# Designing a binder for the DnaK suppressor protein

The target is the DnaK suppressor protein from Micrococcales.

Target sequence: MTSGFEAEEVAAVLHERRREALERLAGTGAEREAVVQAARESVTDDEHDPEGSTIAYERRMLDALTHDMRERVQDVDAALDRLARGTYGTCTRCHRAIPAERLRALPTARTCVACAGR

Starting binder: SELEKLFEKALKLLPPNEQEQLRIEYEAVKDSVPPEMRKKIAALEGKSLKEQLFGLFRLYQEYRPQMSSDTKHFFQDIMFAYLKAIERKNQ

A model of the two together, with the target as the first chain:
Amino acid sequence: MTSGFEAEEVAAVLHERRREALERLAGTGAEREAVVQAARESVTDDEHDPEGSTIAYERRMLDALTHDMRERVQDVDAALDRLARGTYGTCTRCHRAIPAERLRALPTARTCVACAGR
Amino acid sequence: SELEKLFEKALKLLPPNEQEQLRIEYEAVKDSVPPEMRKKIAALEGKSLKEQLFGLFRLYQEYRPQMSSDTKHFFQDIMFAYLKAIERKNQ
Repeated sequence: MTSGFEAEEVAAVLHERRREALERLAGTGAEREAVVQAARESVTDDEHDPEGSTIAYERRMLDALTHDMRERVQDVDAALDRLARGTYGTCTRCHRAIPAERLRALPTARTCVACAGR
Repeated sequence: SELEKLFEKALKLLPPNEQEQLRIEYEAVKDSVPPEMRKKIAALEGKSLKEQLFGLFRLYQEYRPQMSSDTKHFFQDIMFAYLKAIERKNQ
């Protein structure tokens, strides 16, 4: 058990983050379907507007955000797995403890501040 | 800085109960944002919400390979704040 951040508290935070990510996933999925339906009903010249269309760009953005939310769910599940195995809160790069206040802010963090972004 | 302006704009789009989490994320990752991306964020200033979202998404996609998961989460949270704000205006 890490000082100042109980395993039960960590699990609750992670489950809430998982729920939020799944909500965003469903929302971007619904938005994407609406954009697809609008495009089917549109009379456009695809030869002149396929890459410059706001609809096409919005679709690409929603696809990417959907992918990112699936990745976030994977990050949360990996953190839950680390919690179950007793390795949660240890930096994967330098192997020192990750500060509790960083884990409260970023519950899926794998690294300390010094190792982040490498 | 231009990153700080982007962050403060996103804060204003969020209800108060969500602002604290974004502040904590910003403080944790602000020094990890790719330097070239920081410079390009300036071009978003003064644009509509939708233009800022699309511009931010383009920069995010370009610099995503250089980001930790934490930094990616921060920009994702900003983009969702924008997306939700745009949806509110369309209703």

All structures and binding effects here are computed estimates that experiments would have to confirm.

## The faces of binder helices 4 and 5

What happens to binding if we go with L53->Y and D77->S? Predicted binding gets much weaker. Binder L53 rests against target M61, while D77 forms salt bridges with target R24 and R72. The mutant cannot be placed reliably on the target. Losing the aspartate's charge is a plausible cause, but either swap could be responsible.

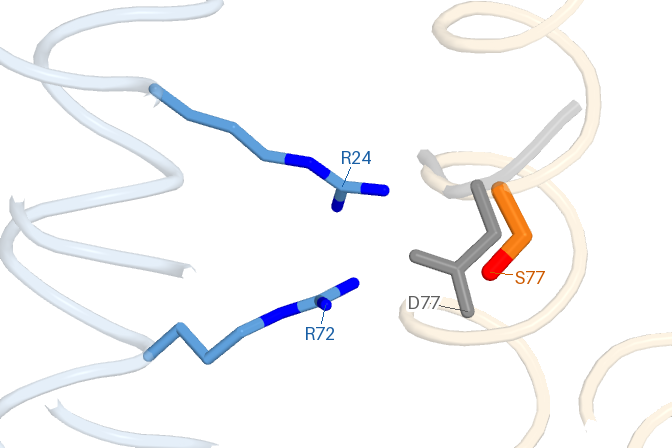
D77->S near target R24 and R72, with the mutant overlaid on the earlier pose, the old side chain gray, the new one orange and target residues blue. Here and below, any dashes link polar atoms that lie close in one sampled model; the text counts only contacts that most of the models share.

Do Q76->Y and F80->K make this a weaker binder? Yes, far weaker by prediction. Binder Q76 touches target D68 and M69 and hydrogen-bonds to R72. Binder F80 nestles among target R24, T28, L65 and M69, a largely greasy spot where lysine probably fits poorly. Again, no dependable pose emerges.

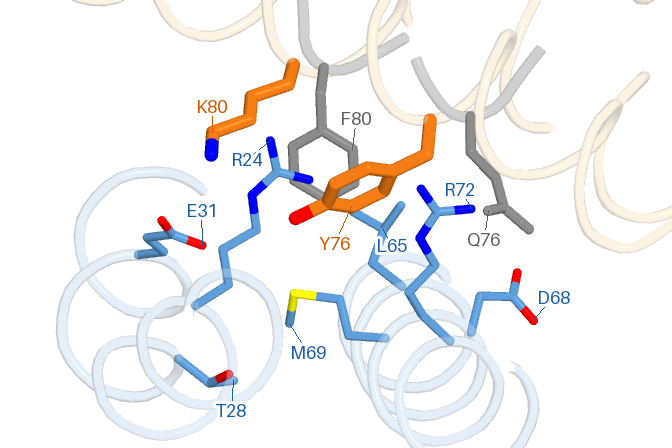
Q76->Y and F80->K among target R24, T28, L65, D68, M69 and R72.

True or false: F54->L strengthens binding. True, predicted binding improves. Leucine keeps the phenylalanine's packing against target Y57, E58 and M61, but gives up target T54 and a backbone hydrogen bond to Y57. These contacts do not explain the gain. The mutant becomes the best design so far, and F54->L carries forward.

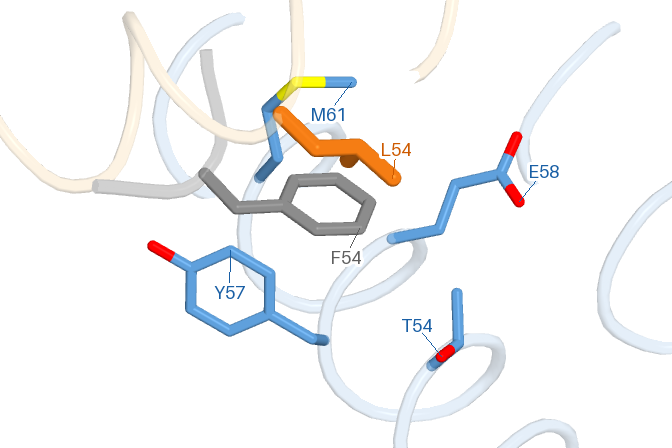
F54->L beside target T54, Y57, E58 and M61.

Suppose we introduce H73->Y and D77->N: what happens to binding? It is predicted to decrease sharply. Tyrosine keeps the histidine's contacts with target R72 and L106 and adds a hydrogen bond to D75. Asparagine reduces the salt bridges with target R24 and R72 to hydrogen bonds. The lost charge may be the cause, although the swaps are not separated.

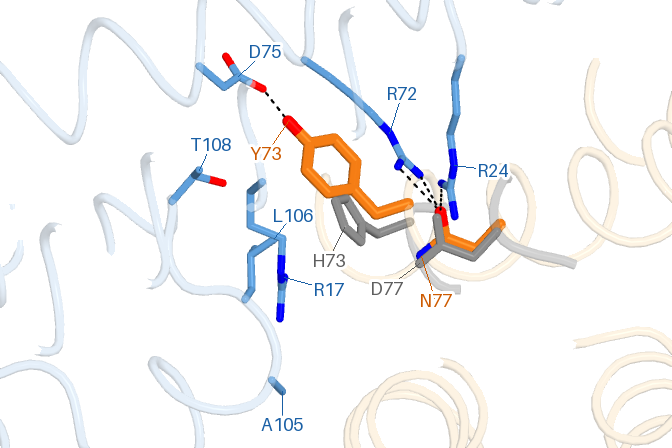
H73->Y and D77->N near target R24, R72, D75 and L106.

In what direction, if any, does Y60->N move binding? Steeply downward, in the prediction. Binder Y60 only grazes target D68, and asparagine finds no lasting partner. So small a contact does not account for the drop; perhaps the ring supports the binder's own fold.

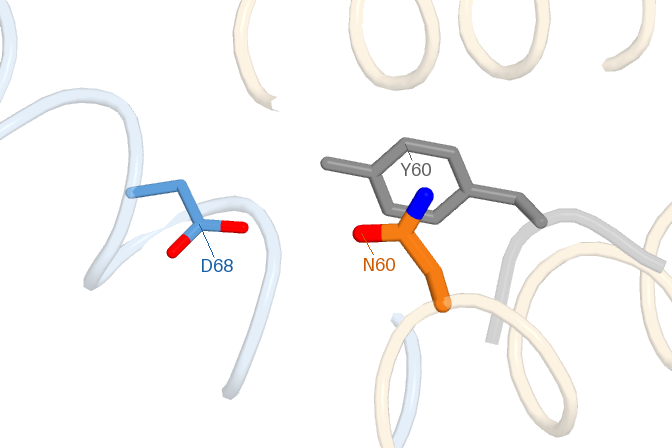
Y60->N near target D68.

With F57->T and E87->D, does the binder lose grip? Yes, its modelled grip loosens greatly. Binder F57 spans target Y57, M61 and A64, whereas threonine reaches only M61, and the binder shifts. Aspartate at 87 still puts a negative charge near target E31. The missing ring is the likelier culprit.

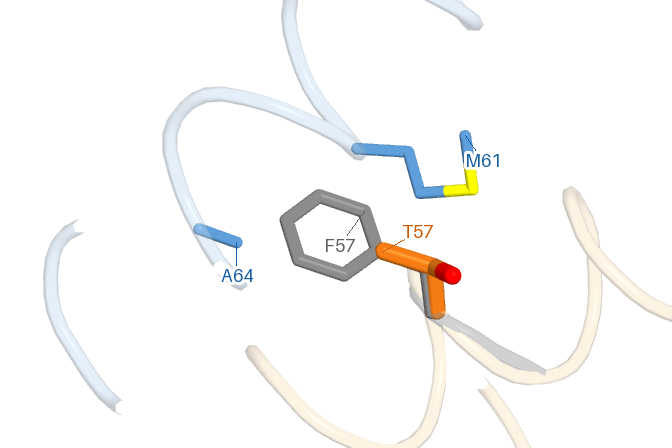
F57->T beside target M61 and A64, with the old binder overlaid on the new pose.

## Polar and charged contacts

What happens if we go with Q21->R? Predicted binding gets much weaker. Binder Q21 hydrogen-bonds to the backbone of target R104 and A105. Arginine loses those bonds and, despite a salt bridge to target E20, sits near the positive R17, R24 and R72. The pose changes, plausibly because of both the repulsion and the lost anchor.

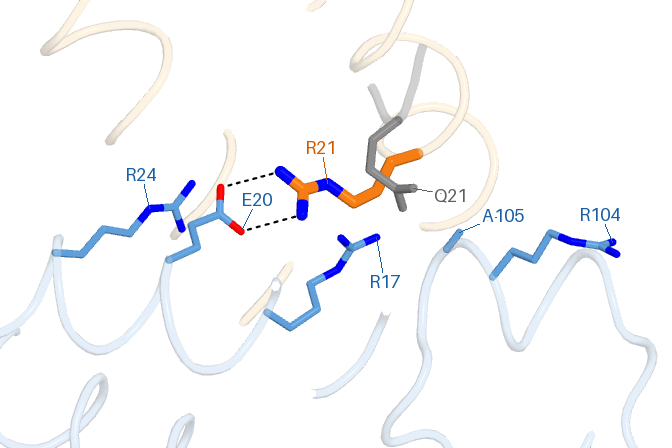
Q21->R among target R17, E20, R24, R104 and A105.

Do Y60->K and F80->E weaken the binder? Yes, it is expected to be far weaker. Lysine at 60 loses the tyrosine's faint contact with target D68. Glutamate at 80 trades the ring's packing for a salt bridge to target R24 and an unfavorable approach to E31. The binder moves, and its D77 lets go of R24. Both swaps may contribute.

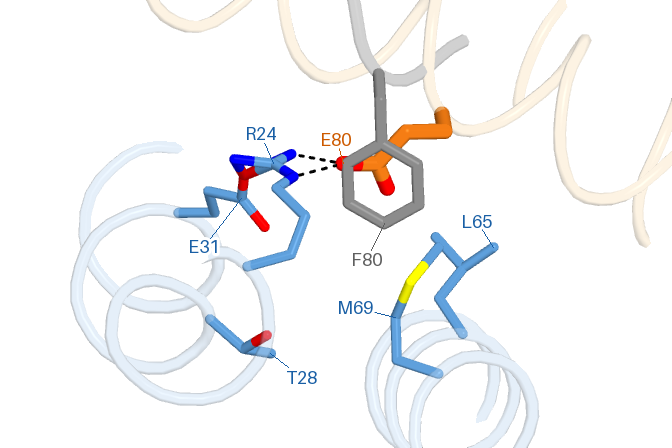
F80->E among target R24, T28, E31, L65 and M69.

True or false: K50->Q strengthens binding. False; computed binding gets much weaker. The salt bridge from binder K50 to target E58 becomes a hydrogen bond. Since this is the only swap, the positive charge appears to matter.

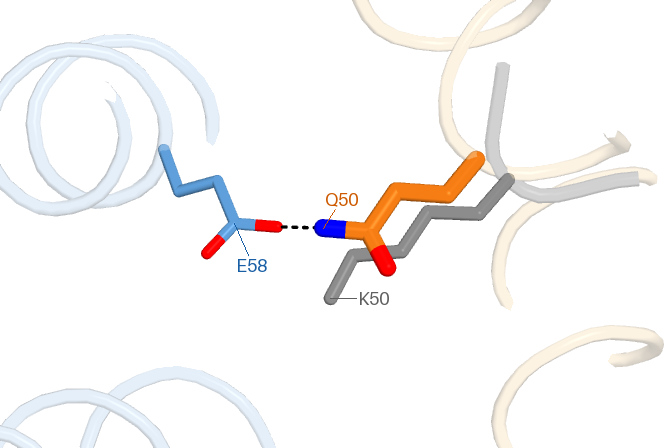
K50->Q beside target E58.

Suppose we introduce Q76->R and E87->K: what follows? Predicted binding decreases sharply. Lysine at 87 turns repulsion from target E31 into a salt bridge, and arginine at 76 gains one with target E71. However, that arginine also replaces glutamine's hydrogen bond to target R72 with a meeting of like charges, which may outweigh the gains.

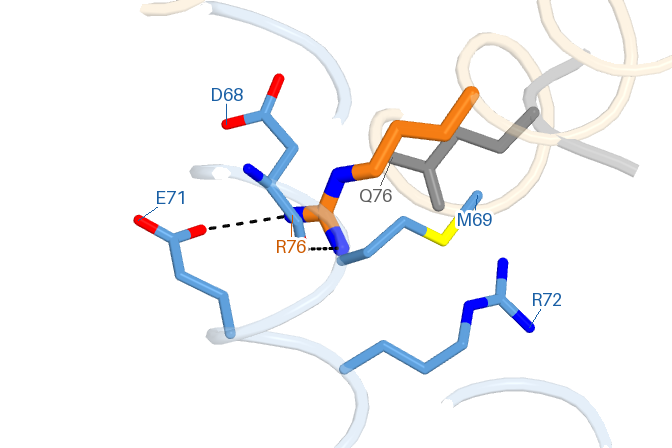
Q76->R among target D68, M69, E71 and R72.

## The surface around target M61 and L62

Which way, if any, does L83->Y move binding? Downward, according to the prediction. Binder L83 touches target L62. Tyrosine keeps that contact and reaches T28 and E31, but binder M79 comes away from target L65. The larger, more polar side chain may disturb the neighboring packing.

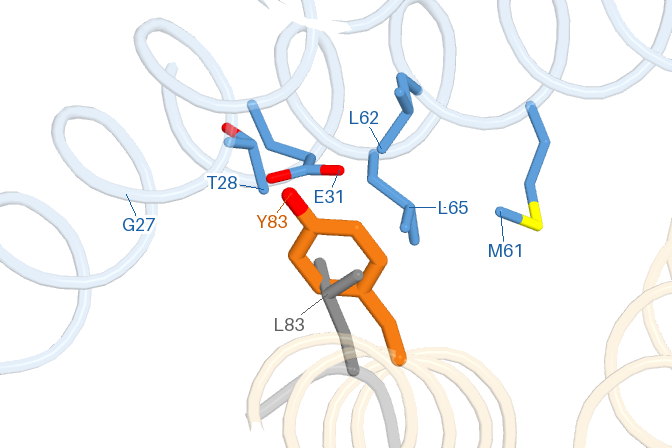
L83->Y near target T28, E31, L62 and L65.

With L54->F and S69->A, does the binder lose grip? No, its predicted grip stays about the same. Phenylalanine covers target Y57, E58 and M61 as leucine does and restores the backbone hydrogen bond to Y57. Alanine, like serine, only brushes target L106. Leucine's earlier advantage does not show in this pairing, and the best design so far keeps L54 and S69.

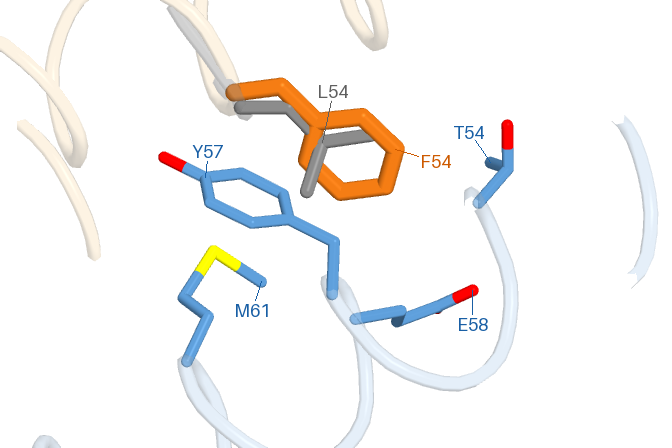
L54->F beside target T54, Y57, E58 and M61.

What happens if we go with F57->P? Modelled binding gets much weaker. Proline keeps only target M61, losing Y57 and A64. The binder shifts and its K50 parts from target E58. Proline can distort a helix, but the similar result with threonine suggests that losing the ring is central.

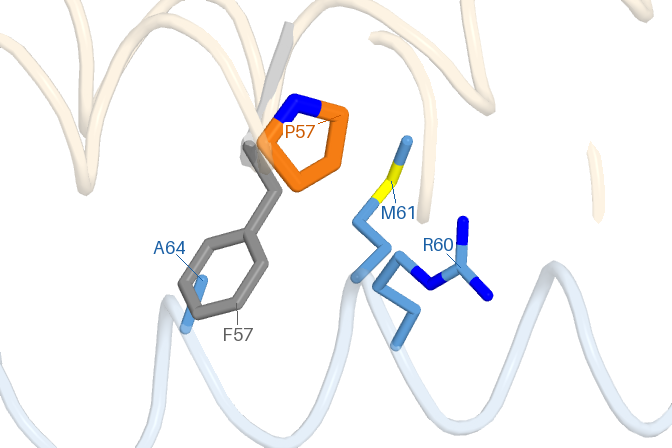
F57->P near target R60, M61 and A64, with the old binder overlaid on the new pose.

Do L53->H and M79->F make a weaker binder? Not weaker, just about equivalent in the prediction. Histidine touches target M61 as leucine does, and phenylalanine adds M61 to methionine's contact with target L65. Meanwhile binder L54 loses M61 and K50 loses its salt bridge, so gains and losses may cancel. Neither swap is kept.

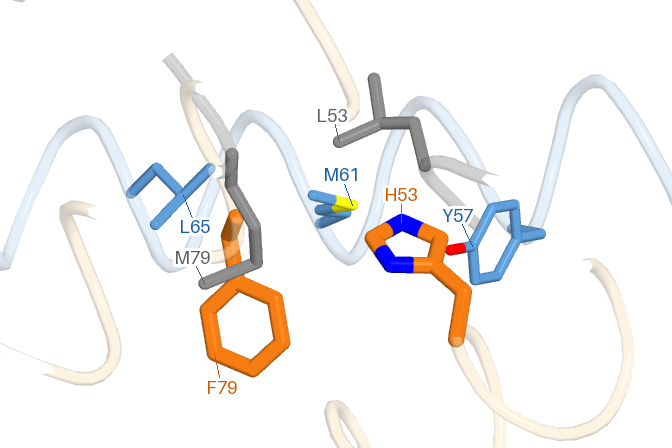
L53->H and M79->F near target Y57, M61 and L65.

## The flanks and the target Y57 patch

True or false: A28->Y with S69->E strengthens binding. True, predicted binding improves. Alanine scarcely reaches target A105, whereas tyrosine lies across E101, R102 and A105. Glutamate at 69 makes firmer contact with target L106 than serine, though it approaches the like-charged D75. Binder E25 and D77 also gain salt bridges to target R17. The ring's reach may help, but the credit cannot be divided. Both swaps join the best design so far.

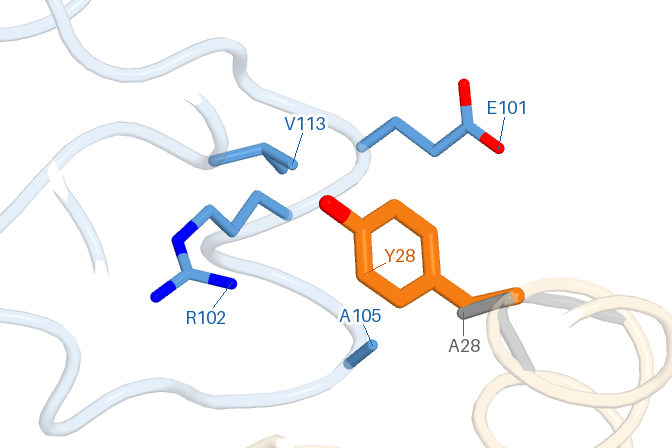
A28->Y near target E101, R102, A105 and V113.

Suppose we introduce L54->M and R64->K: what happens? Predicted binding stays roughly put. Methionine preserves leucine's packing on target Y57, E58 and M61 and adds a backbone hydrogen bond to Y57. Lysine loses the arginine's salt bridge to target D68, which is either dispensable or compensated for. Neither swap carries forward.

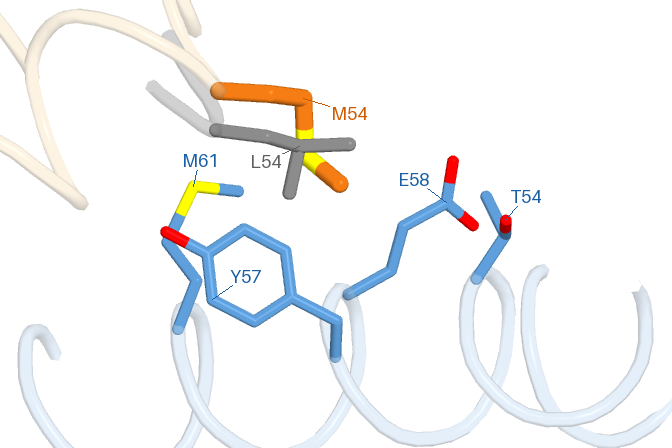
L54->M beside target T54, Y57, E58 and M61.

In what direction, if any, do D70->E and E87->Q move binding? Upward, by prediction. Glutamate at 70 retains the salt bridge to target R102 but leaves L106. Glutamine at 87 removes a negative charge near target E31 and replaces simple contact with G27 by a hydrogen bond to its backbone. Relieving that repulsion is a plausible explanation, though it is not tested alone. This mutant is now the best design so far.

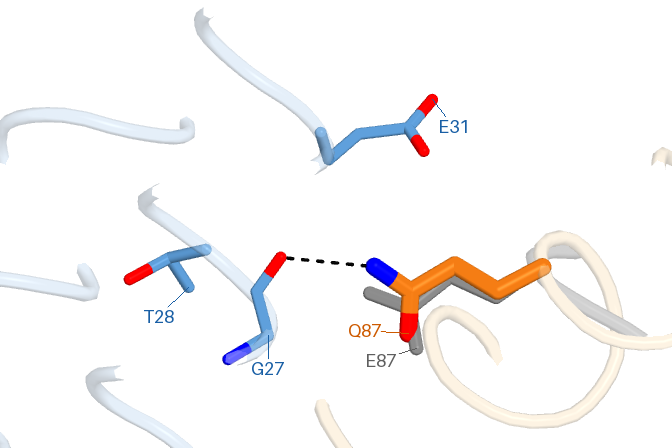
E87->Q near target G27, T28 and E31.

With F57->Y, does the binder lose grip? No, its expected grip is about the same. Tyrosine loses the phenylalanine's contact with target R60 but still covers Y57, M61 and A64, suggesting that either ring serves. The binder keeps F57.

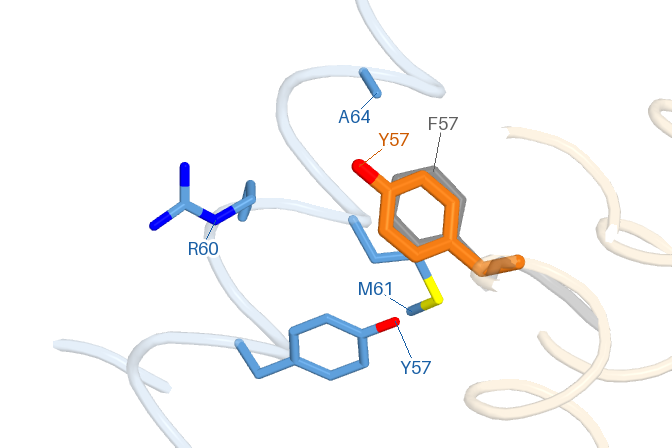
F57->Y beside target Y57, R60, M61 and A64.

What happens if we go with L54->E and L83->F? Very little; predicted binding is roughly unchanged. Glutamate keeps target Y57, adding a backbone hydrogen bond, but loses E58 and M61, and binder K50 separates from E58. Phenylalanine at 83 extends from target L62 to G27, T28 and E31, possibly making up for those losses. Neither swap is adopted.

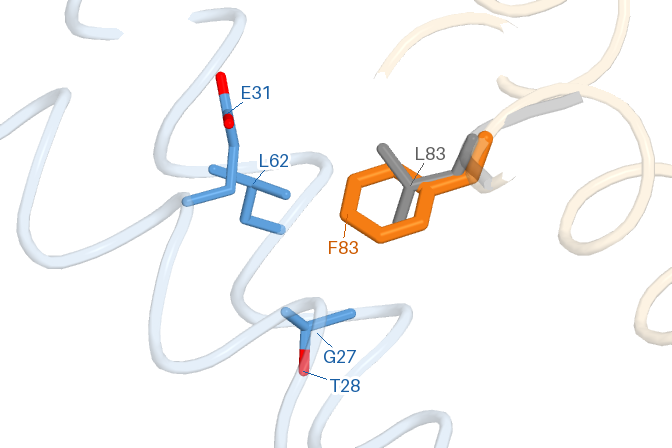
L83->F near target G27, T28, E31 and L62.

## What this target wants from a binder

The best design overall carries A28->Y, F54->L, S69->E, D70->E and E87->Q. It is predicted to bind far better than the starting design, with a confidently modelled interface.

Final binder: SELEKLFEKALKLLPPNEQEQLRIEYEYVKDSVPPEMRKKIAALEGKSLKEQLLGLFRLYQEYRPQMSEETKHFFQDIMFAYLKAIQRKNQ

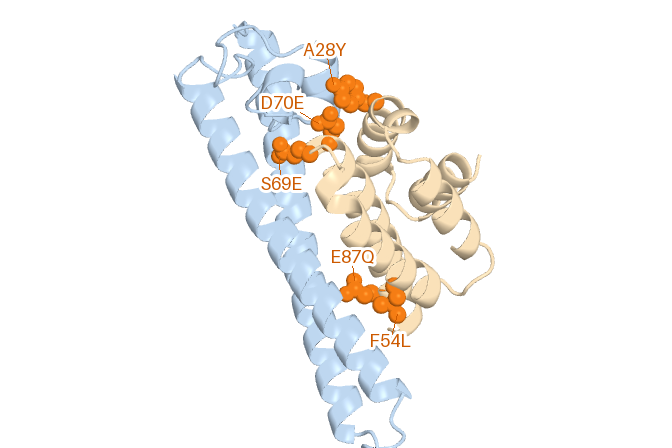
The final complex, with the target pale blue, the binder pale orange and side chains that differ from the start shown as orange spheres.

The predictions favor an aromatic ring at binder position 57, over target Y57, M61 and A64. They also favor keeping binder Y60, whose role is unclear, and F80, which packs against target L65 and M69. Leucine suits binder positions 54 and 83, although paired swaps suggest some latitude at both.

Among polar residues, they favor binder Q21 against the backbone of target R104 and A105, and binder K50 opposite target E58. Evidence from paired swaps supports a neutral Q76 and a negative D77 beside the target's arginines. On the flanks, it supports binder Y28 with E69 near target A105 and L106, and an acidic E70 facing target R102 together with a neutral Q87 near target E31.

The predictions argue against arginine at binder position 21, small residues at 57, asparagine at 60, glutamine at 50 and tyrosine at 83. Less directly, they discourage a positive charge at 76, a neutral residue at 77 and either charge at 80. An added contact or salt bridge does not by itself bring stronger predicted binding.